The binder covers a mostly helical surface on the C-terminal domain-containing HTH-type transcriptional regulator Rgg from Lactobacillaceae. The site mixes exposed leucine, valine and isoleucine side chains with charged and polar ones, and the binder is an antibody Fv.

Target sequence: MLKNGSETIDVNWNHQADFLYIILSTALIMAFQGKIPELAQLIKQAGNSIHNEQYLYEKTELHFIKGLLDYLKGDRIVAKQSIKESIDVFQVLNSPKLVDLYNRRWQEFLNRQKIDNKKFR

Starting design: VH: EVQLVQSGAEVKKPGSSVKVSCKASGGGIELAVVSWVRQAPGQGLEWMGGIIPMFGKTNYAQKFQGRVTITADESTSTAYMELSSLRSEDTAVYYCARLPLLSNASVSWGQGTLVTVSS VL: NFMLTQPHSVSESPGKTVTISCTRSSGNIEDSSLYWYQQRPGSAPTTVIYRNILRSSGVPDRFSGSIDSSSNSASLTISGLKTEDEADYYCQSSDNIMSPLVFGGGTKLTVL

This is the structural model for those sequences.
Amino acid sequence: MLKNGSETIDVNWNHQADFLYIILSTALIMAFQGKIPELAQLIKQAGNSIHNEQYLYEKTELHFIKGLLDYLKGDRIVAKQSIKESIDVFQVLNSPKLVDLYNRRWQEFLNRQKIDNKKFR
Amino acid sequence: EVQLVQSGAEVKKPGSSVKVSCKASGGGIELAVVSWVRQAPGQGLEWMGGIIPMFGKTNYAQKFQGRVTITADESTSTAYMELSSLRSEDTAVYYCARLPLLSNASVSWGQGTLVTVSS
Amino acid sequence: NFMLTQPHSVSESPGKTVTISCTRSSGNIEDSSLYWYQQRPGSAPTTVIYRNILRSSGVPDRFSGSIDSSSNSASLTISGLKTEDEADYYCQSSDNIMSPLVFGGGTKLTVL
């Protein structure tokens, strides 16, 4: 299906990438809101849509978000390891902006959990 | 689920080189670290070095500096370790291990390759 | 740049519980992935525990991994000890995926 490779591939690729972006963005929101069943469903959907190495960034983002789910479920040792692994992969990819972004997201998530715990003792 | 199969045992003379292969099946090596670990008779596990095949990034233990070269061929899912200037104390079983970059699976070990260095 | 220290040997009777320790010399043990490998005589290592506490597929429930941040150590606990558990056990960690792998010296488990 590569008759006019860049145009045909770009259209199909952009549609699939848009769905993954939406799913992963929504999953991140659900994680910050502590909505565990909704988050688990979105993680499953995203995982079913990622099949190969052309989605390495999305695989890494999904791994990070799985770490947030594990944290919400109380599996904090496993969660911390998933976060670290995801950031390590962004370092290997030479993506310092993504390293900074995901370190900040992790800290913001932790801070959100401290505030929520104070509210609900 | 990922299987690692190493090349067969070798007998080498001092001063020569050996190249051991490690082929993955049931999965690739691109999204993993492939590490080489050796074990001399009666001794523990000793890390020699590793490679991330997708990026060609290598890291070597200081002890093997200048003697070890680790490479990979992604098209055949095969990693290689070459140890030069062999000495009798290099007699050991040499293992490859595959550590996923995103630890969604456990570490796989090859069956080991005995390298004997003798005159 | 850090070391992992294990006891040289441990022994215990069948049916009992044994714990093998792995102490990290510097840096927080909780900040890195830690693995436990089993090596029976004449065989390649196999992975028992990965990511500090997760059992590899096919590893019985009687094997468990734990982390104690206050002592900066990991433990492999084997309950209901069987003679087939007799092996050498190694812990291994690294600071990140680009860092050297550090192995403990290994612990010989004898089942009396």

Binder residues are marked HC (heavy chain) or LC (light chain), and unmarked residues belong to the target. Numbering is sequential along each chain and follows no antibody scheme. All structures and outcomes here come from computed predictions, with nothing measured experimentally.

In the starting model, the HC loops lie against Glu53, Leu56, Lys59, Thr60, His63, Glu85, Val89, Val92 and Leu93, while the LC loops follow the helical stretch from Ile77 to Val92. Each trial is compared with the parent sequence, meaning the best design up to that point.

## Trial 1: HC 30 and LC 95

HC Glu30→Asp + LC Asp95→Glu leaves predicted binding essentially unchanged. Both swaps keep a negative charge and alter only side-chain length. HC Asp30 still lies against the like-charged Glu53, so any repulsion there probably persists. LC Glu95 keeps the hydrogen bond to Lys84, which is made through the binder's backbone. The starting design remains the parent sequence.

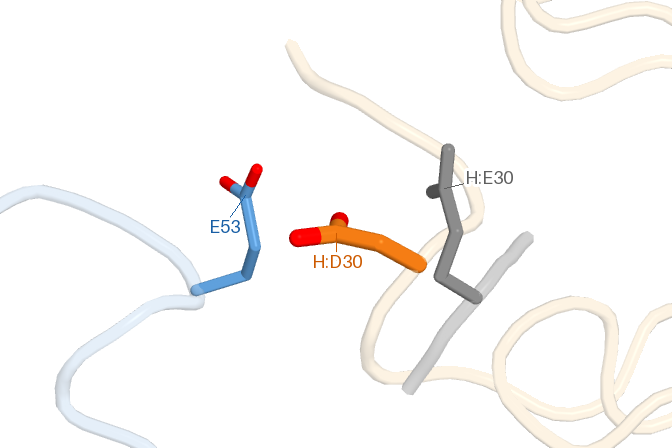
HC Glu30→Asp beside Glu53, with the old side chain in gray, the new one in orange and the target in blue. The close-ups each come from a single predicted structure, whose polar contacts are dashed; the text follows the consensus of the predictions, so the two can differ.

## Trial 2: HC 103, LC 31 and LC 32

HC Ser103→Phe + LC Asp31→Tyr + LC Ser32→Gly gives a large predicted loss. In the parent sequence, HC Ser103 hydrogen-bonds to Glu85 through its hydroxyl and backbone, the LC Ser32 backbone bonds to Gln81, and LC Asp31 only grazes Gln81 and Lys84. The variant cannot be placed reliably on the target, so its contacts are unknown. Replacing a small hydrogen-bond donor with a phenyl ring beside Glu85 is one plausible cause.

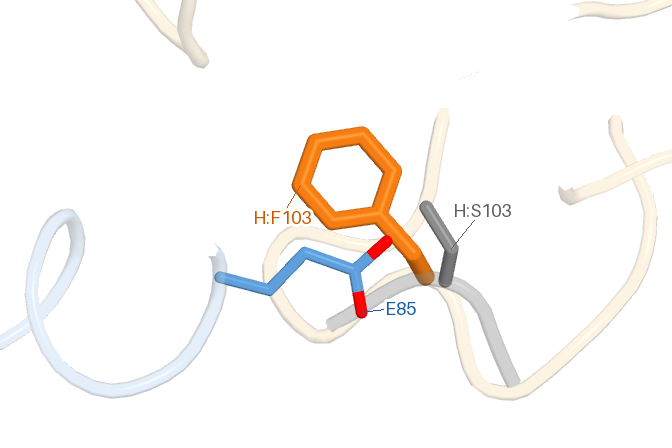
HC Ser103→Phe, shown with target Glu85.

## Trial 3: HC 103 and LC 96

HC Ser103→Arg + LC Asn96→Val is predicted to be severely damaging. Arginine could in principle pair with Glu85, but it is much longer than the serine that bonds there, and LC Asn96 starts with only faint contact to Lys84 and Asp88. No dependable model of the complex emerges. Limited room at HC 103 would fit this trial and the previous one, although neither isolates that position.

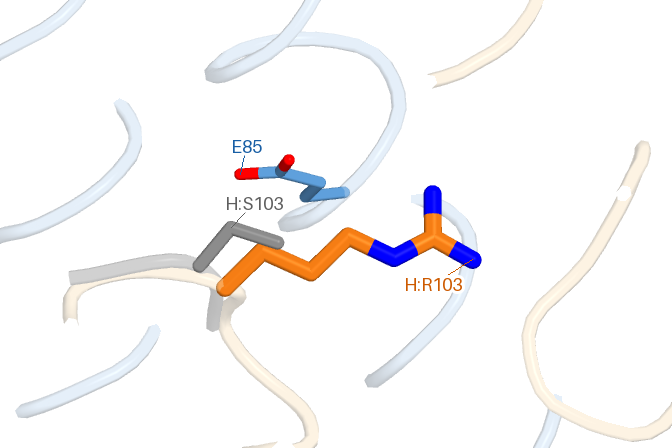
HC Ser103→Arg next to target Glu85.

## Trial 4: HC 30, HC 103 and LC 33

With HC Glu30→Val + HC Ser103→His + LC Ser33→Trp, predicted binding is sharply reduced. Valine removes the like charge near Glu53, but rings replace both HC Ser103, which bonds to Glu85, and LC Ser33, which bonds to Gln81. The binder's placement is again uncertain, so crowding of this polar patch is only an inference. None of the swaps is kept.

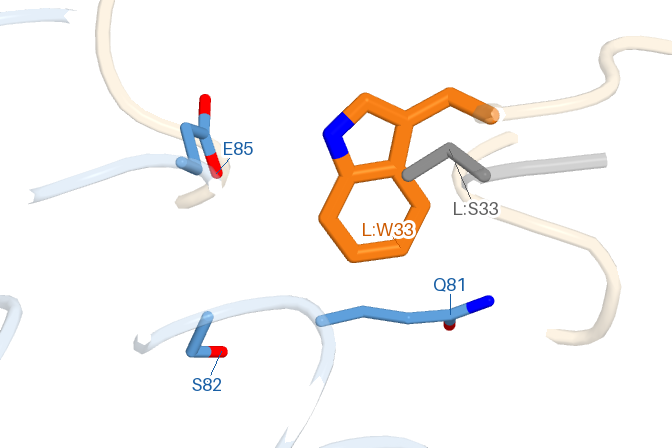
LC Ser33→Trp with target Gln81, Ser82 and Glu85.

## Trial 5: HC 55

HC Phe55→Leu brings a predicted gain and enters the parent sequence. Leucine rests on Val92 and Leu93 as phenylalanine does, suggesting that a smaller, branched side chain fits this aliphatic patch better. Elsewhere, LC Ser33 gains a hydrogen bond to Glu85, and LC Asn96 bonds to Lys84 and meets Asp88. The salt bridge from LC Arg51 to Glu85 drops out of this model, as do the contacts of LC Leu54 with Val78 and LC Met98 with Val92.

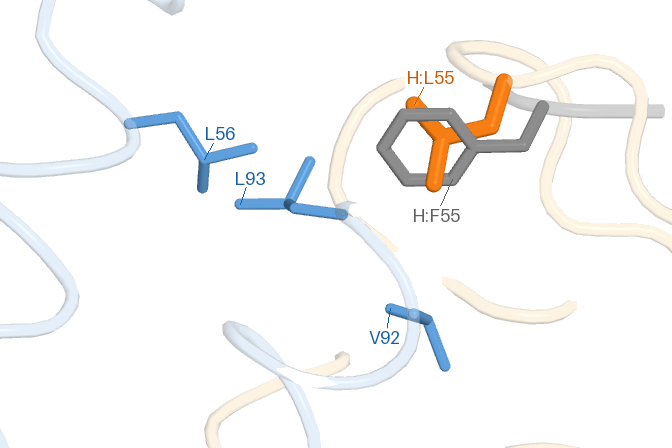
HC Phe55→Leu among target Leu56, Val92 and Leu93.

## Trial 6: LC 52 and LC 53

For LC Asn52→Phe + LC Ile53→Val, predicted binding is greatly improved, and both swaps are carried forward. LC 52 trades a hydrogen bond to Gln81 for ring packing against the same residue, while LC 53 shifts from Val78 to Ile77. LC Arg51 settles against Gln81 and Ser82, and HC Leu102 against Thr60.

Hydrogen bonds are also lost from HC Ser103 and LC Ser33 to Glu85, and from LC Asn96 to Lys84. Better packing may outweigh these bonds, which compete with water at a protein surface, but the credit belongs to the pair of swaps jointly.

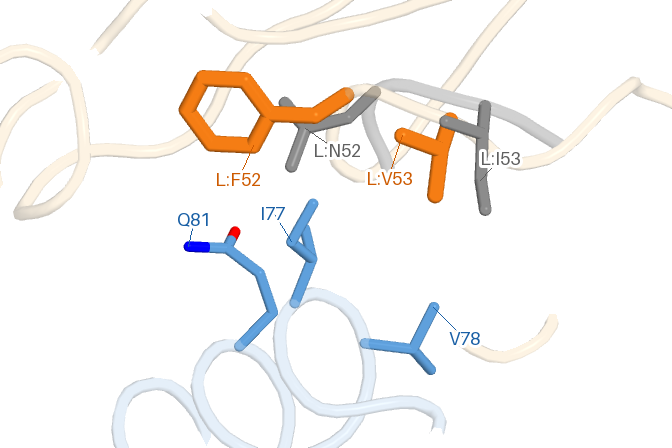
LC Asn52→Phe + LC Ile53→Val with target Ile77, Val78 and Gln81.

## Trial 7: HC 102, LC 32 and LC 53

HC Leu102→Phe + LC Ser32→Thr + LC Val53→Pro is predicted to be harmful. HC Phe102 keeps leucine's contacts with Lys59, Thr60, His63 and Val89 and adds Leu56, and LC Thr32 retains the backbone bond to Gln81. LC 53 moves from Ile77 to Val78, while LC Phe52 loses Gln81 and LC Arg51 loses its packing on Ser82. Proline may distort this loop, or the ring at HC 102 may fit poorly.

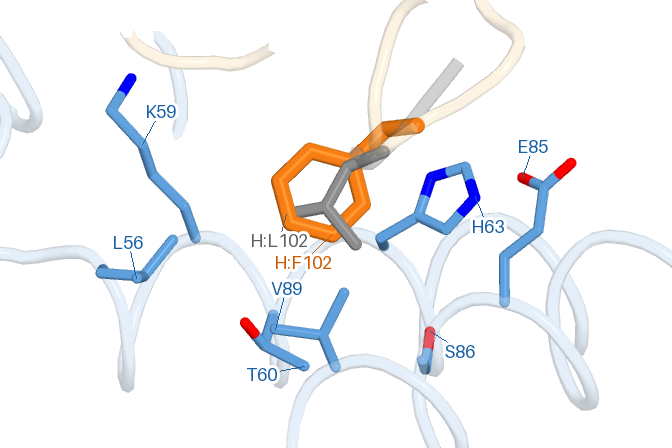
HC Leu102→Phe with target Leu56, Lys59, Thr60, His63, Glu85, Ser86 and Val89.

## Trial 8: HC 55, HC 101 and LC 53

HC Leu55→Glu + HC Leu101→Val + LC Val53→Leu results in a predicted loss. Each new side chain makes added contact: HC Glu55 reaches Val92 as well as Leu93, HC Val101 closes on Val89, and LC Leu53 spans Ile77 and Val78. However, packing of LC Arg51 on Ser82 and LC Asn96 on Asp88 disappears. One likely cost is stripping water from a carboxylate to lay it on the nonpolar Val92 and Leu93.

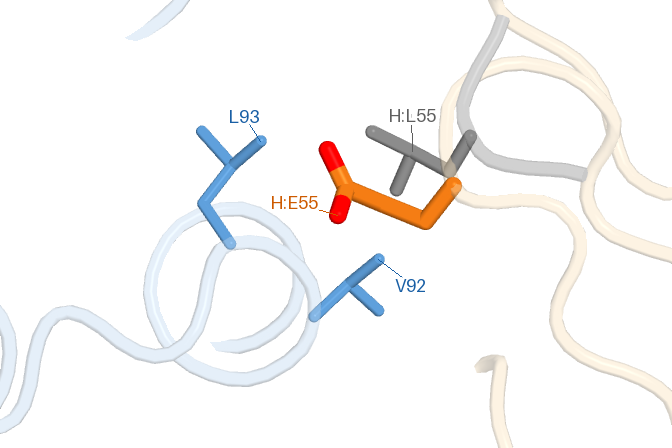
HC Leu55→Glu beside target Val92 and Leu93.

## Trial 9: HC 32 and LC 96

After HC Ala32→Tyr + LC Asn96→Ser, predicted binding is reduced. Neither residue at HC 32 has a stable contact with the target. LC Ser96 only skims Lys84 and Asp88, whereas asparagine rests on Asp88. These small differences do not clearly explain the result, though tyrosine's bulk could disturb the antibody's own loops.

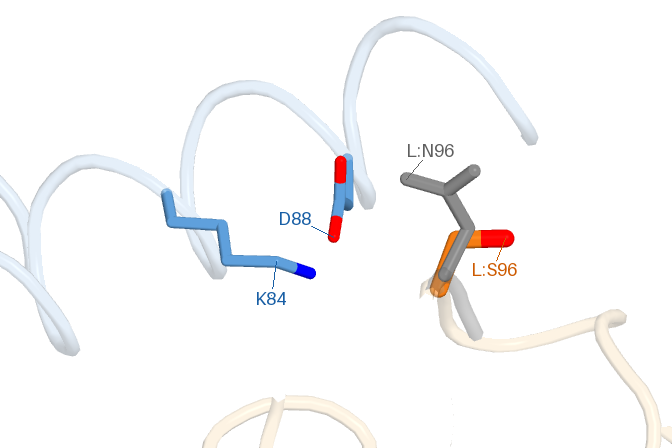
LC Asn96→Ser with target Lys84 and Asp88.

## Trial 10: HC 52, LC 31 and LC 32

HC Ile52→Leu + LC Asp31→Gln + LC Ser32→Thr is predicted to be tolerated, with no advantage, and the parent sequence stands. HC Leu52 turns a glancing contact with Val92 into packing, LC Gln31 remains at the fringe of Lys84, and LC Thr32 preserves the backbone bond to Gln81. HC Ser103 regains its side-chain bond to Glu85 as LC Asn96 loses Asp88, so the small changes may cancel.

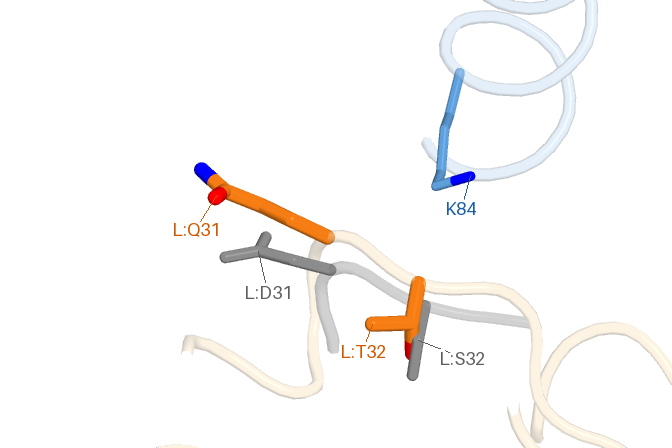
LC Asp31→Gln + LC Ser32→Thr near target Lys84.

## Trial 11: HC 52 and HC 54

With HC Ile52→Met + HC Met54→Phe, predicted binding is about unchanged, and neither swap is adopted. HC Met52 sits more fully on Val92 than isoleucine does, and HC Phe54 extends the existing Leu56 contact to Leu93, while LC Arg51 no longer packs against Ser82. These HC positions appear to accept several hydrophobic shapes without rewarding extra contact.

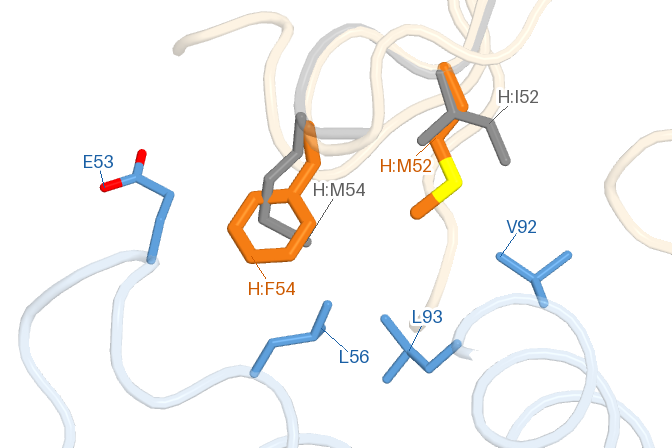
HC Ile52→Met + HC Met54→Phe with target Glu53, Leu56, Val92 and Leu93.

## Trial 12: LC 31 and LC 32

LC Asp31→Gly + LC Ser32→Gly is predicted to be harmless, but does not displace the parent sequence. LC 31 hardly reaches Lys84 in either form, and LC 32 bonds to Gln81 through backbone atoms that glycine also has. Both side chains seem dispensable here. That points toward the aromatic swaps as the trouble in trial 2, although the parent sequence differs.

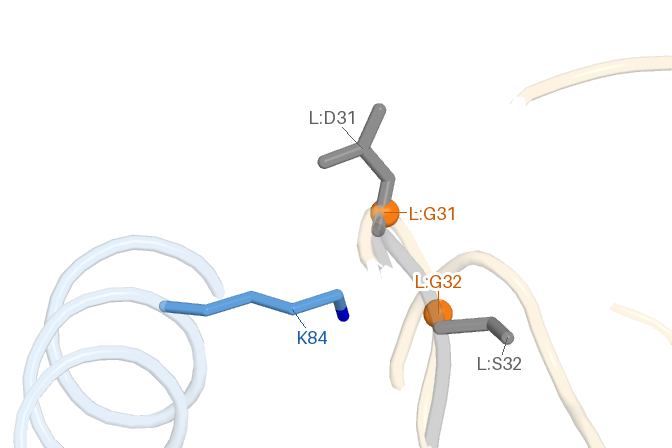
LC Asp31→Gly + LC Ser32→Gly, shown with target Lys84.

## Trial 13: LC 95

LC Asp95→Tyr is predicted to be damaging. The backbone bond to Lys84 survives, hydrogen bonds appear from HC Ser103 to Glu85 and from the LC Glu30 backbone to Gln81, and LC Arg51 loses its packing on Ser82. The contacts offer no clear explanation. Since glutamate is tolerated in trial 1, the loop may prefer an acidic residue near Lys84 to a bulky ring.

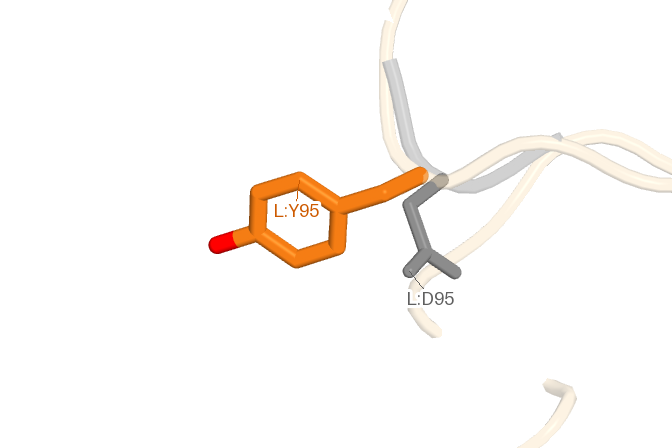
LC Asp95→Tyr, with no target residue near enough to be drawn.

## Trial 14: HC 55, LC 31 and LC 95

HC Leu55→Tyr + LC Asp31→Gln + LC Asp95→Tyr produces a large predicted loss. HC Tyr55 covers Val92 in addition to Leu93, LC Gln31 stays peripheral, and LC Tyr95 loses the backbone bond to Lys84. HC Lys57 gives up its hydrogen bond to the Val92 backbone, and LC Arg51 loses both its Gln81 packing and its Glu85 salt bridge. LC Tyr95 is unfavorable alone, and the ring at HC 55 may compound that cost.

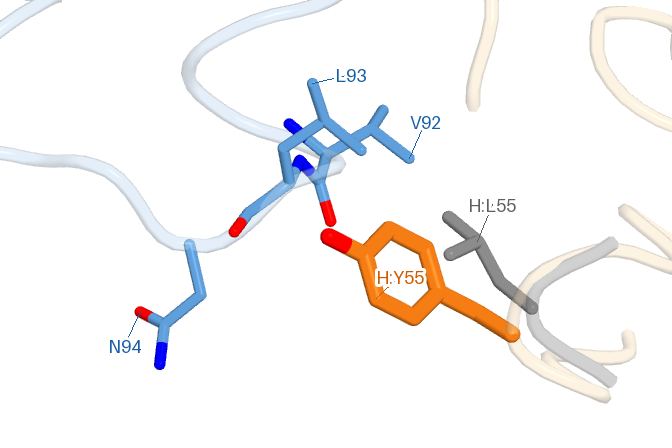
HC Leu55→Tyr with target Val92, Leu93 and Asn94.

## Trial 15: HC 55

HC Leu55→Trp reduces predicted binding. Tryptophan spreads across Leu56, Val92 and Leu93, where leucine in this parent sequence rests only on Leu93, but HC Leu102 loses contact with Thr60. Together with trial 5, this single swap suggests that a compact aliphatic fit matters more here than the area a ring can cover.

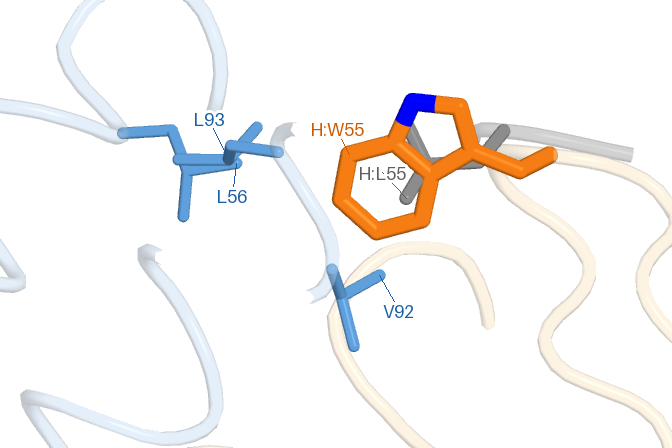
HC Leu55→Trp against target Leu56, Val92 and Leu93.

## Trial 16: HC 29, HC 104 and LC 96

HC Ile29→Ser + HC Asn104→Asp + LC Asn96→Ser is predicted to be helpful, and all three swaps are kept. HC 29 has no lasting target contact before or after, HC 104 loses its faint contact with His63 and Lys66, and LC 96 eases away from Asp88.

Nearby, HC Leu31 trades Lys59 for Val89, HC Ile52 settles on Val92 and HC Leu101 on Glu85, while HC Met54 leaves Leu56 and HC Ser103 loses its backbone bond to Glu85. The benefit may come indirectly from repositioned loops. LC Asn96→Ser also occurs in the predicted loss of trial 9, and no single swap can be credited.

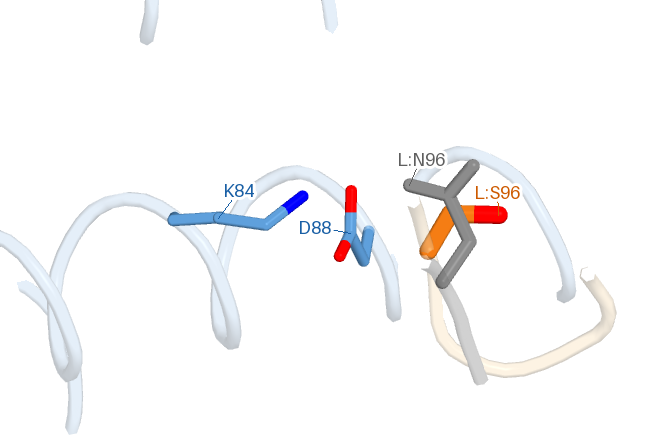
LC Asn96→Ser beside target Lys84 and Asp88.

## The best design and what the target favors

The trial 16 variant ranks highest, with a large predicted gain over the start. It carries HC Ile29→Ser + HC Phe55→Leu + HC Asn104→Asp + LC Asn52→Phe + LC Ile53→Val + LC Asn96→Ser.

Final design: VH: EVQLVQSGAEVKKPGSSVKVSCKASGGGSELAVVSWVRQAPGQGLEWMGGIIPMLGKTNYAQKFQGRVTITADESTSTAYMELSSLRSEDTAVYYCARLPLLSDASVSWGQGTLVTVSS VL: NFMLTQPHSVSESPGKTVTISCTRSSGNIEDSSLYWYQQRPGSAPTTVIYRFVLRSSGVPDRFSGSIDSSSNSASLTISGLKTEDEADYYCQSSDSIMSPLVFGGGTKLTVL

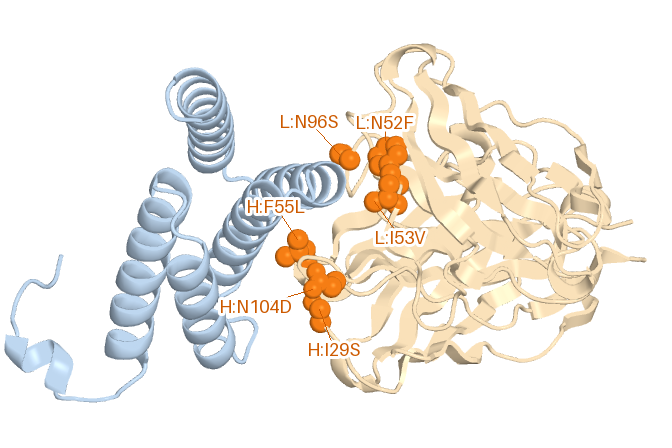
The whole final complex, with the target in pale blue, the binder in pale orange and side chains that differ from the start as orange spheres.

The predictions favor hydrophobic packing on either side of a polar center. On one side, HC Leu55 covers Val92 and Leu93, and HC Leu102 lies among Lys59, Thr60, His63 and Val89, supported by HC Leu31, HC Ile52 and LC Ile97. HC Lys57 edges this patch with hydrogen bonds to Asn94 and the Val92 backbone. On the other side, the favored pairing is an aromatic LC 52 with a small aliphatic LC 53, covering Ile77 and Gln81, while LC Leu54 rests on Val78.

In the center, the best model pairs Glu85 with the positive LC Arg51, and uses backbone hydrogen bonds from LC 32 to Gln81, LC 95 to Lys84 and HC 102 to Glu85. Side-chain identity appears less critical at LC 31 and LC 32, and HC 52 and HC 54 accept other hydrophobic residues.

The predictions argue most directly against aromatic rings at HC 55 and tyrosine at LC 95. On the weaker evidence of combined swaps, they also favor keeping small serines at HC 103 and LC 33, and avoiding a negative charge at HC 55 or proline at LC 53.